Side-chain substitutions in a minibinder against a bacterial ABM domain-containing protein

The target was a bacterial ABM domain-containing protein: MHARTSVLELAVFTVKPEARADMPILRMQLRAVIAQFPGLIDYQPFSPMDGDDRFVDIAHWQDLASAQAVAQAFAEGDARFAPYMAAIEELQLMQHFLPG

The starting minibinder had the sequence: PLSEKARQLLKKIKRQLDYIDEIIERLEKADEEGDEEAVTNIEQEILVAEAFLRMLIRRFIEEVQ

Predicted starting complex, target first:
Amino acid sequence: MHARTSVLELAVFTVKPEARADMPILRMQLRAVIAQFPGLIDYQPFSPMDGDDRFVDIAHWQDLASAQAVAQAFAEGDARFAPYMAAIEELQLMQHFLPG
Amino acid sequence: PLSEKARQLLKKIKRQLDYIDEIIERLEKADEEGDEEAVTNIEQEILVAEAFLRMLIRRFIEEVQ
């Protein structure tokens, strides 16, 4: 419980077709929101290759508790996440991972 | 008959339920192994997945009303 191991958050999802062009703006807004939570080390967004529709968000947190706090706020419907969640068509994966 | 949008939402709901079932299998394994930290983390993954399930269900209800 007192481990000071960083945690990777990986999310894989699709977005509504009409939201696809807005993703750069939505991701800039998401970055500002998650930066308000303690422990964010880095956020790296990825877009699908041609012929694919899957987006990937990678966030790196100082510890599991930090990663869990933001995930909890998201799950509880914190209004700061509403524009981002509204753009998502389908969540395929959201998990936390330890360093290799 | 359901609209095409409603049919697609129903397919996504089913996939989300299948995903939650996969997470529950991981939770059961962690619980059997006594890994309390994994149990706590996987329970939170379920909460996130359930938030998206509720979103899909709300969209489906709005589409068919």

All structures and binding outcomes were computed, and none was tested by experiment.

The first step made Q16V, Q44H and V48W in the binder, and the predicted effect on binding was strongly detrimental. Q16 had only grazed the target, but Q44 had hydrogen-bonded to target Q68 and Q72, and V48 had rested against target A71 and M94. The variant could not be placed reliably. Tryptophan may have been too bulky, although its effect was not isolated. The starting sequence remained the working design.

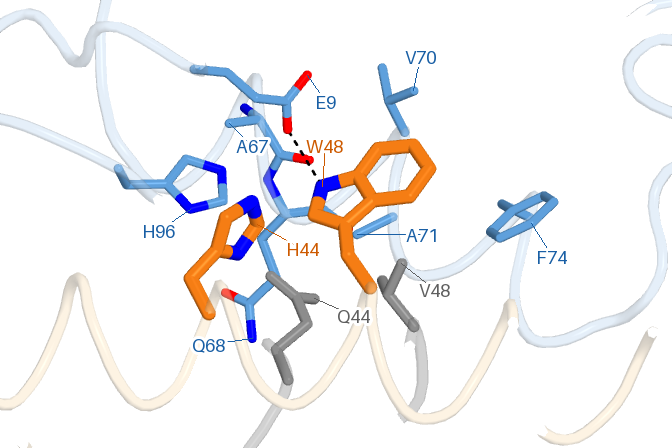
Q44H and V48W near target Q68, A71 and F74, with old side chains gray, new ones orange and target residues blue. Here and below, any dashes link polar atoms that lie close in one sampled model; the text goes by what most predictions agree on, which may be fewer bonds.

For modelled binding, Y19L with R26Y was detrimental. Y19 had lain against target Q92 and L93 and hydrogen-bonded to the backbone of target M94, whereas leucine, shorter and without a hydroxyl, scarcely reached that strand. Y26 made no lasting contact.

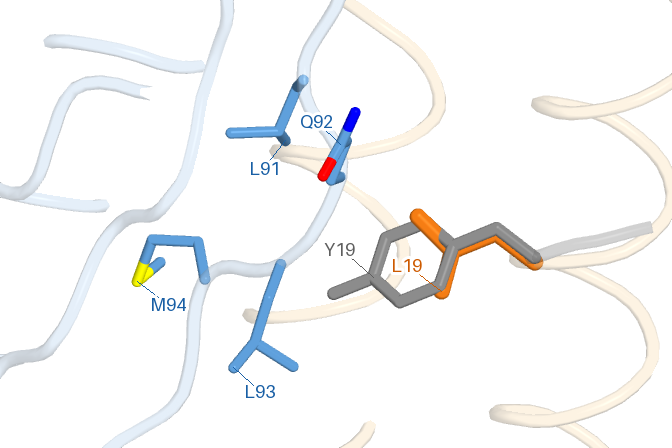
Y19L beside target Q92, L93 and M94.

Where R26Y, T40Y and R59V were made, predicted affinity fell steeply, and no dependable pose emerged. R26 and T40 had been marginal contacts, but R59 had hydrogen-bonded to the target backbone at A86 and I88, which a valine side chain cannot do.

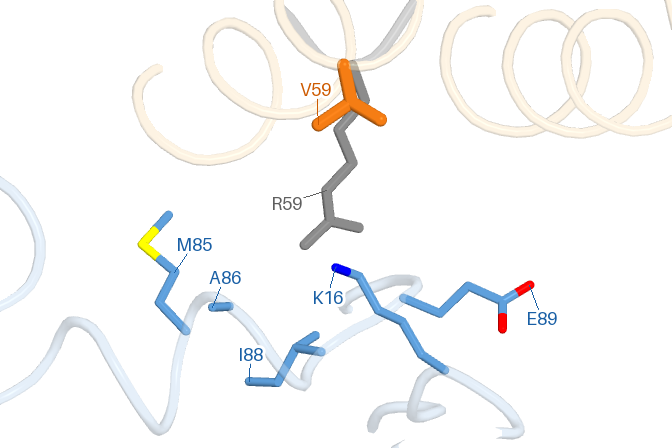
R59V superimposed on the earlier pose, near target K16, A86 and I88.

The computed effect of R15H and A49F was unfavorable. F49 gained packing along target L91 to M94, but H15 gave up the salt bridge to target E90, and binder Y19 lost its backbone hydrogen bond. The added nonpolar contact apparently did not repay these polar losses.

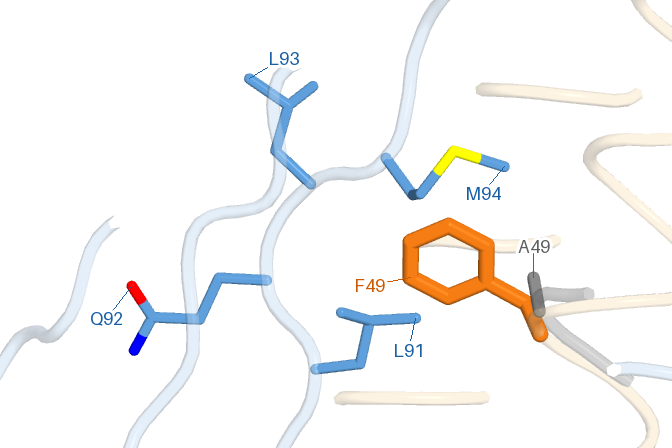
A49F beside target L91, Q92, L93 and M94.

For predicted binding, L47Y, V48Q and R59M together were highly detrimental. The binder's position became uncertain, so only the old contacts offered clues: glutamine put a polar amide where valine had met nonpolar target A71 and M94, and methionine could not replace the hydrogen bonds of R59.

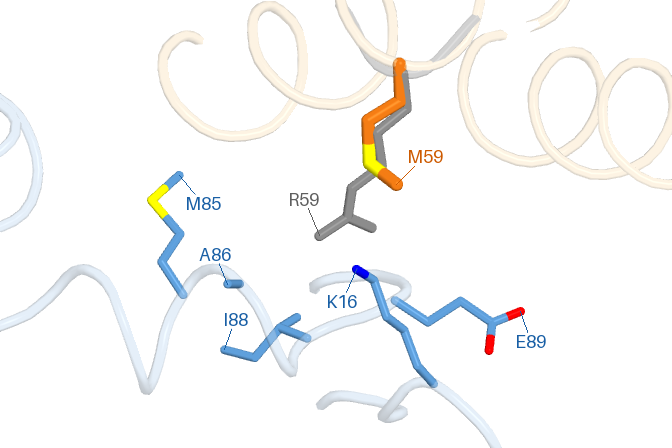
R59M superimposed on the earlier pose, near target A86 and I88.

With R15K, L47I and L56Q, expected affinity slipped. K15 kept the salt bridge to target E90, I47 remained peripheral, and Q56 gained a hydrogen bond to the backbone of target E89. Binder K12 lost its packing against target E90, but the contacts did not clearly explain the decline.

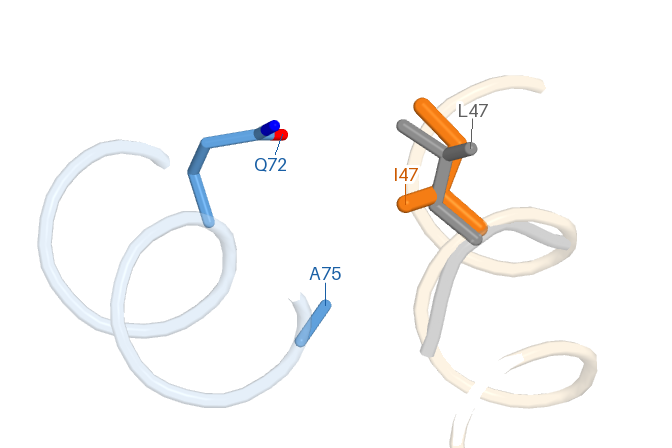
L47I near target Q72 and A75.

The modelled effect of R15H and A51L was severely detrimental, leaving no trustworthy pose. R15 had paired with target E90, and A51 had sat against target A75. A lost charge and crowding by leucine were both plausible causes.

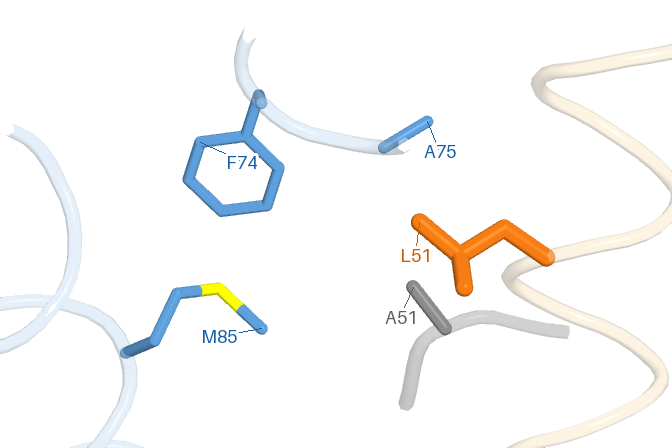
A51L near target F74, A75 and M85.

For computed binding, R15K, Y19K and V48D were very damaging. No reliable complex was obtained, but the substitutions removed the ring and hydroxyl of Y19 and put a carboxylate at the nonpolar contact of V48, where shedding water would probably be costly.

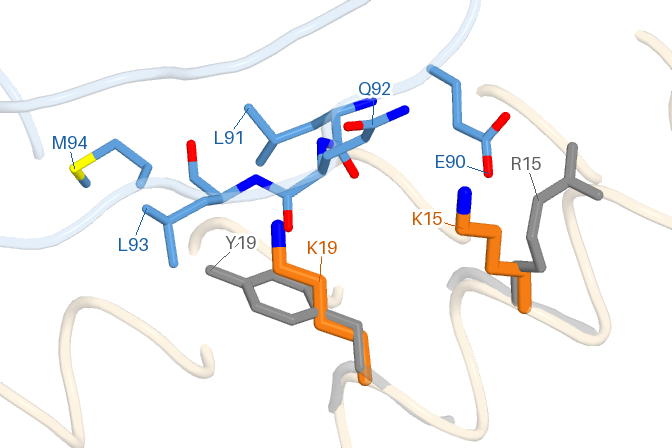
Y19K and R15K superimposed on the earlier pose, along target E90 to M94.

Where R15H and N41E were made, predicted affinity dropped sharply. E41 retained the asparagine's contacts with target H96 and added a hydrogen bond to target Q68. However, H15 reduced the salt bridge with target E90 to a hydrogen bond, and binder E37 left target L64. Every variant containing R15H had fared poorly, though none tested it alone.

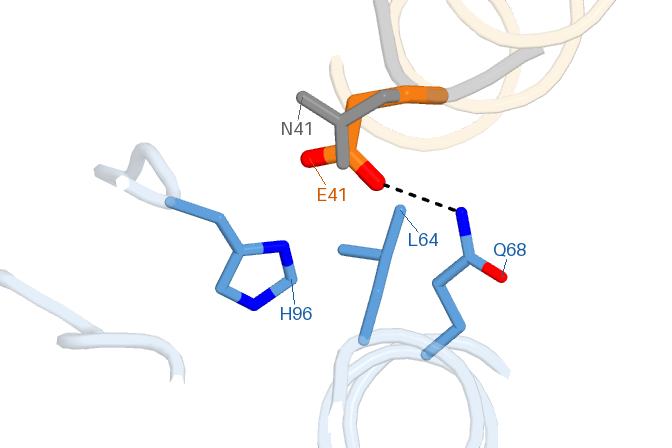
N41E among target L64, Q68 and H96.

The expected effect of Y19D and R59A on binding was strongly unfavorable. Both original side chains had hydrogen-bonded to the target backbone, and removing these anchors together may explain why the variant found no convincing pose.

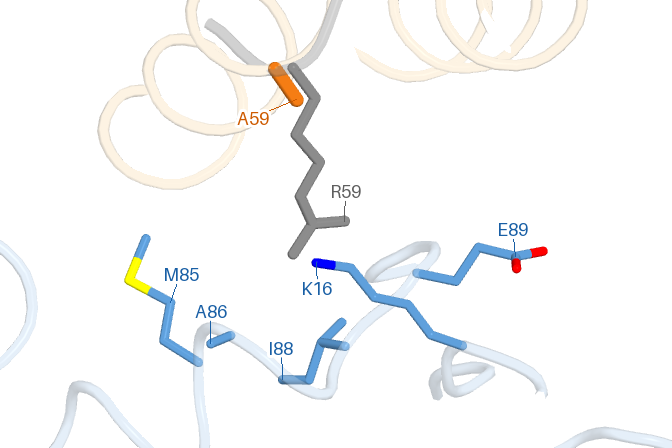
R59A near target K16, A86 and I88.

For modelled binding, E45S, L47F and R59E were markedly detrimental. E59 turned a like-charge approach to target K16 into a salt bridge but surrendered the arginine's backbone hydrogen bonds, which may have mattered more. S45 exchanged packing against target Q95 for a hydrogen bond to the M94 backbone, F47 stayed peripheral, and binder Y19 lost its packing against target Q92.

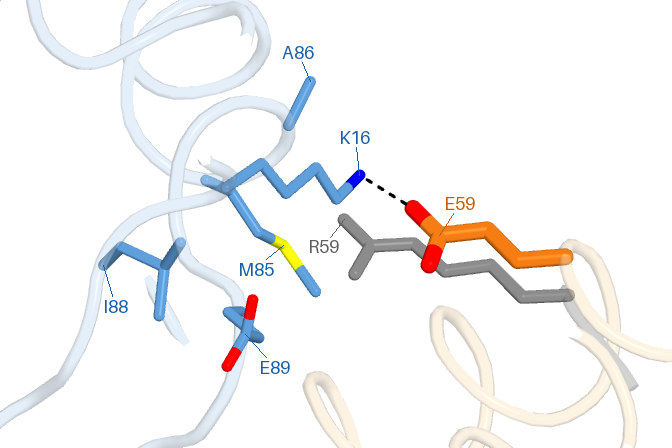
R59E near target K16, A86 and I88.

When Q16M and L17K were made in the still unchanged starting sequence, predicted affinity climbed. Methionine settled against target L91, a nonpolar partner that glutamine had only brushed, while position 17 made no steady contact before or after. Binder E45 gained a hydrogen bond to the backbone of target H96, and binder V48 reached target F74, although binder A51 loosened from target A75. M16 seemed the likelier contributor, but the two substitutions were not separated, and both entered the working design.

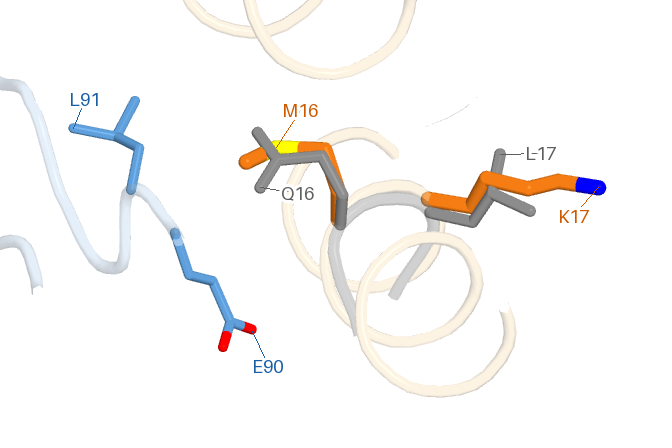
Q16M and L17K with target E90 and L91.

The computed effect of E45V and A51I was strongly detrimental, and the pose became uncertain. Valine could not supply the glutamate's hydrogen bond to target H96. Isoleucine, like leucine earlier, may have been too large for the space beside target A75.

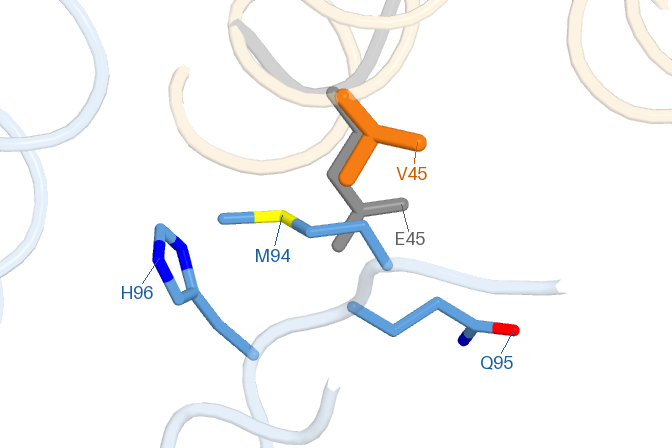
E45V superimposed on the earlier pose, beside target M94, Q95 and H96.

For predicted binding, Q44W with L47K was beneficial. Tryptophan gave up the glutamine's hydrogen bonds but lay against target Q68 and Q72, perhaps compensating with its broad surface. K47 only skimmed target A75, and binder E45 gained packing against target M94. Both substitutions were carried forward.

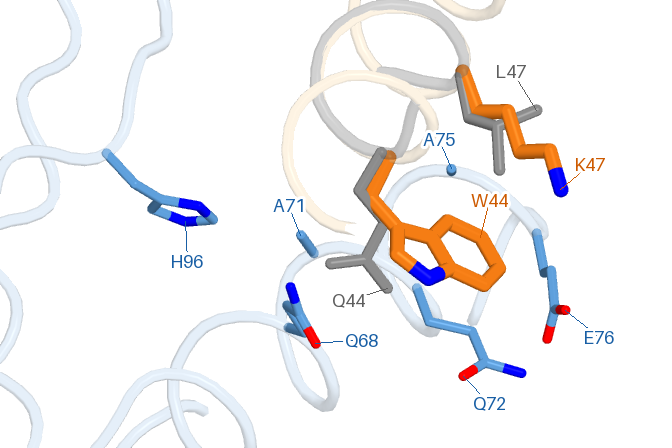
Q44W and L47K beside target Q68, Q72 and A75.

Where T40S, W44T and L56Y were made, modelled affinity rose. S40 and T44 both formed hydrogen bonds to target Q68, whose amide suits small hydroxyl-bearing partners. Y56 replaced a marginal leucine contact, lying against target E90 and hydrogen-bonding to the backbone of target L91. Binder A51 regained its packing with target A75, while binder E45 lost that with target M94. All three substitutions joined the working design, their individual shares unresolved.

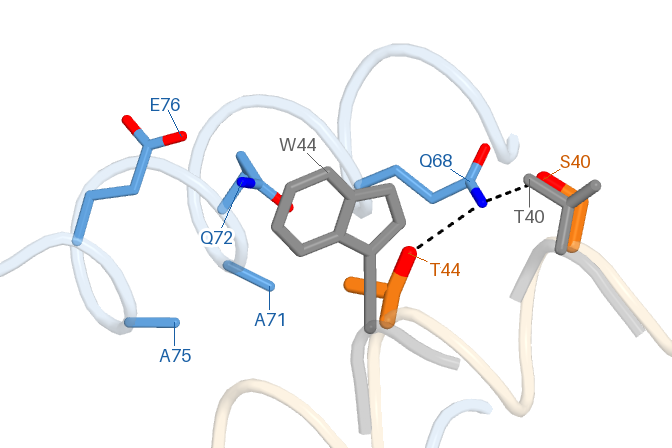
W44T and T40S near target Q68, A71 and Q72.

The predicted effect of T44D and E45A was highly unfavorable. D44 preserved the contacts with target Q68, but alanine lost the glutamate's hold on target Q95 and H96. Binder Y19 also moved its hydrogen bond from the backbone of target M94 to Q95, suggesting a disturbed fit along this strand.

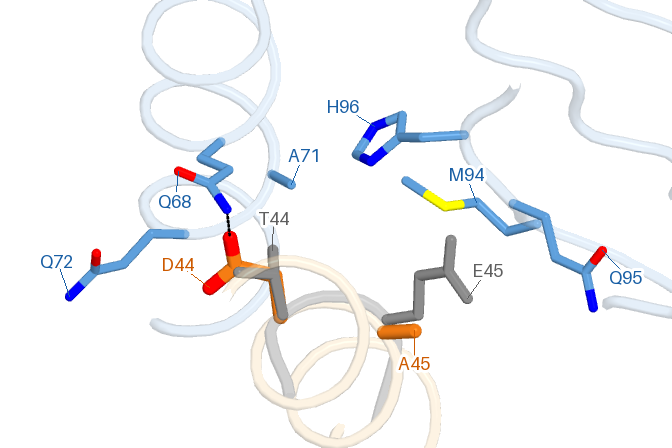
T44D and E45A near target Q68, Q95 and H96.

For computed binding, N41K with Y56F was severely detrimental. K41 still touched target H96 but lost the hydrogen bond to it and the packing against target L64. F56 lay against target E89 and E90 yet lacked the hydroxyl that had bonded to the L91 backbone. Packing alone appeared insufficient at one or both sites.

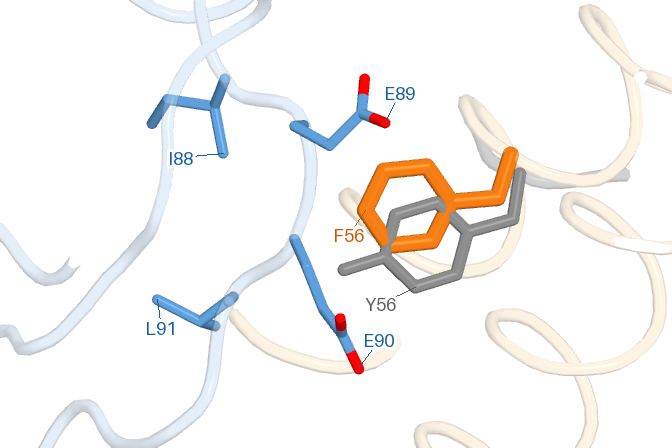
Y56F beside target E89, E90 and L91.

With Y19L and N41S, expected affinity declined. Leucine again forfeited the hydrogen bond to target M94, and serine kept contact with target L64 but not H96. Both replacements were probably too short to reach the former partners.

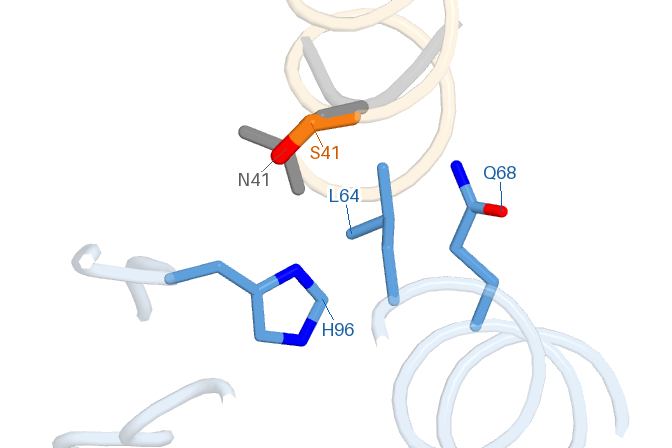
N41S among target L64, Q68 and H96.

The modelled effect of E37I, F52W and Y56S was detrimental. W52 met the same nonpolar target residues as phenylalanine, namely F74, M85, I88 and L91, whereas S56 lost the tyrosine's contacts. Position 37 shifted from target L64 to A3, and binder R59 moved a backbone hydrogen bond from target A86 to M85. Losing Y56 was a plausible cause, though not an isolated one.

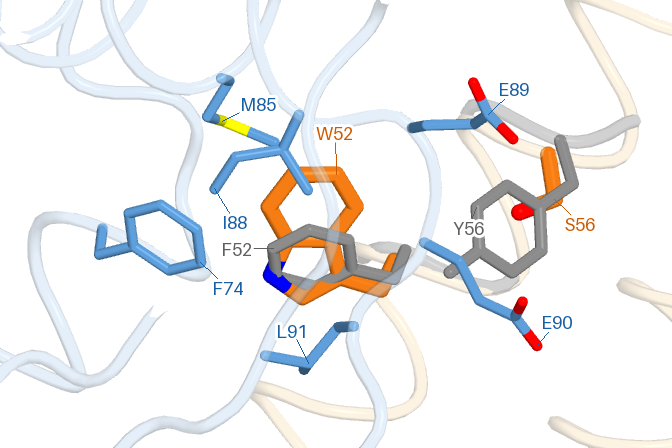
F52W and Y56S near target F74, M85, E90 and L91.

The best design overall carried Q16M, L17K, T40S, Q44T, L47K and L56Y. It had a confidently modelled interface and was predicted to bind far better than the starting design.

Its sequence was: PLSEKARQLLKKIKRMKDYIDEIIERLEKADEEGDEEAVSNIETEIKVAEAFLRMYIRRFIEEVQ

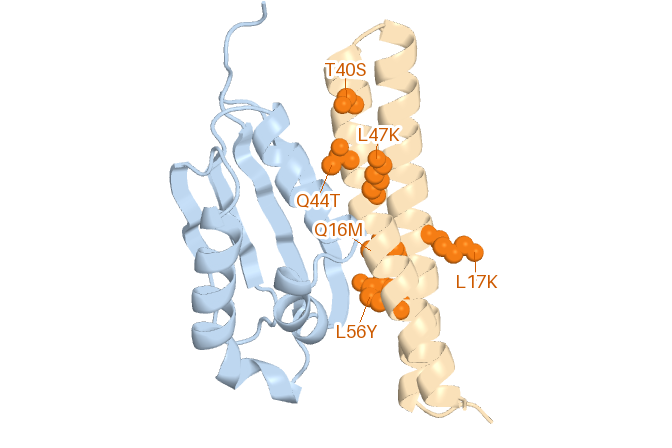
The final complex, with the target pale blue, the binder pale orange and side chains that differ from the start as orange spheres.

The predictions favored a nonpolar center, with binder V48, F52 and M55 covering target A71, F74, M85, I88, L91 and M94, a methionine at binder position 16 against target L91, and a small alanine at 51 against target A75. Around it, they favored side chains able to hydrogen-bond to the target backbone: tyrosines at 19 and 56 for target M94 and L91, glutamate at 45 for target H96, and arginine at 59 for target A86 and I88. Binder K12 and R15 supplied positive charge opposite target E89 and E90, small hydroxyl-bearing residues at 40 and 44 engaged target Q68, and asparagine at 41 engaged target H96.

The predictions disfavored variants with bulky or polar residues at binder position 48, larger residues at 51 or histidine at 15, and those that replaced the backbone anchors at 19, 45, 56 or 59, even when a salt bridge was gained. Because every step combined substitutions, these preferences remained inferences from groups of changes.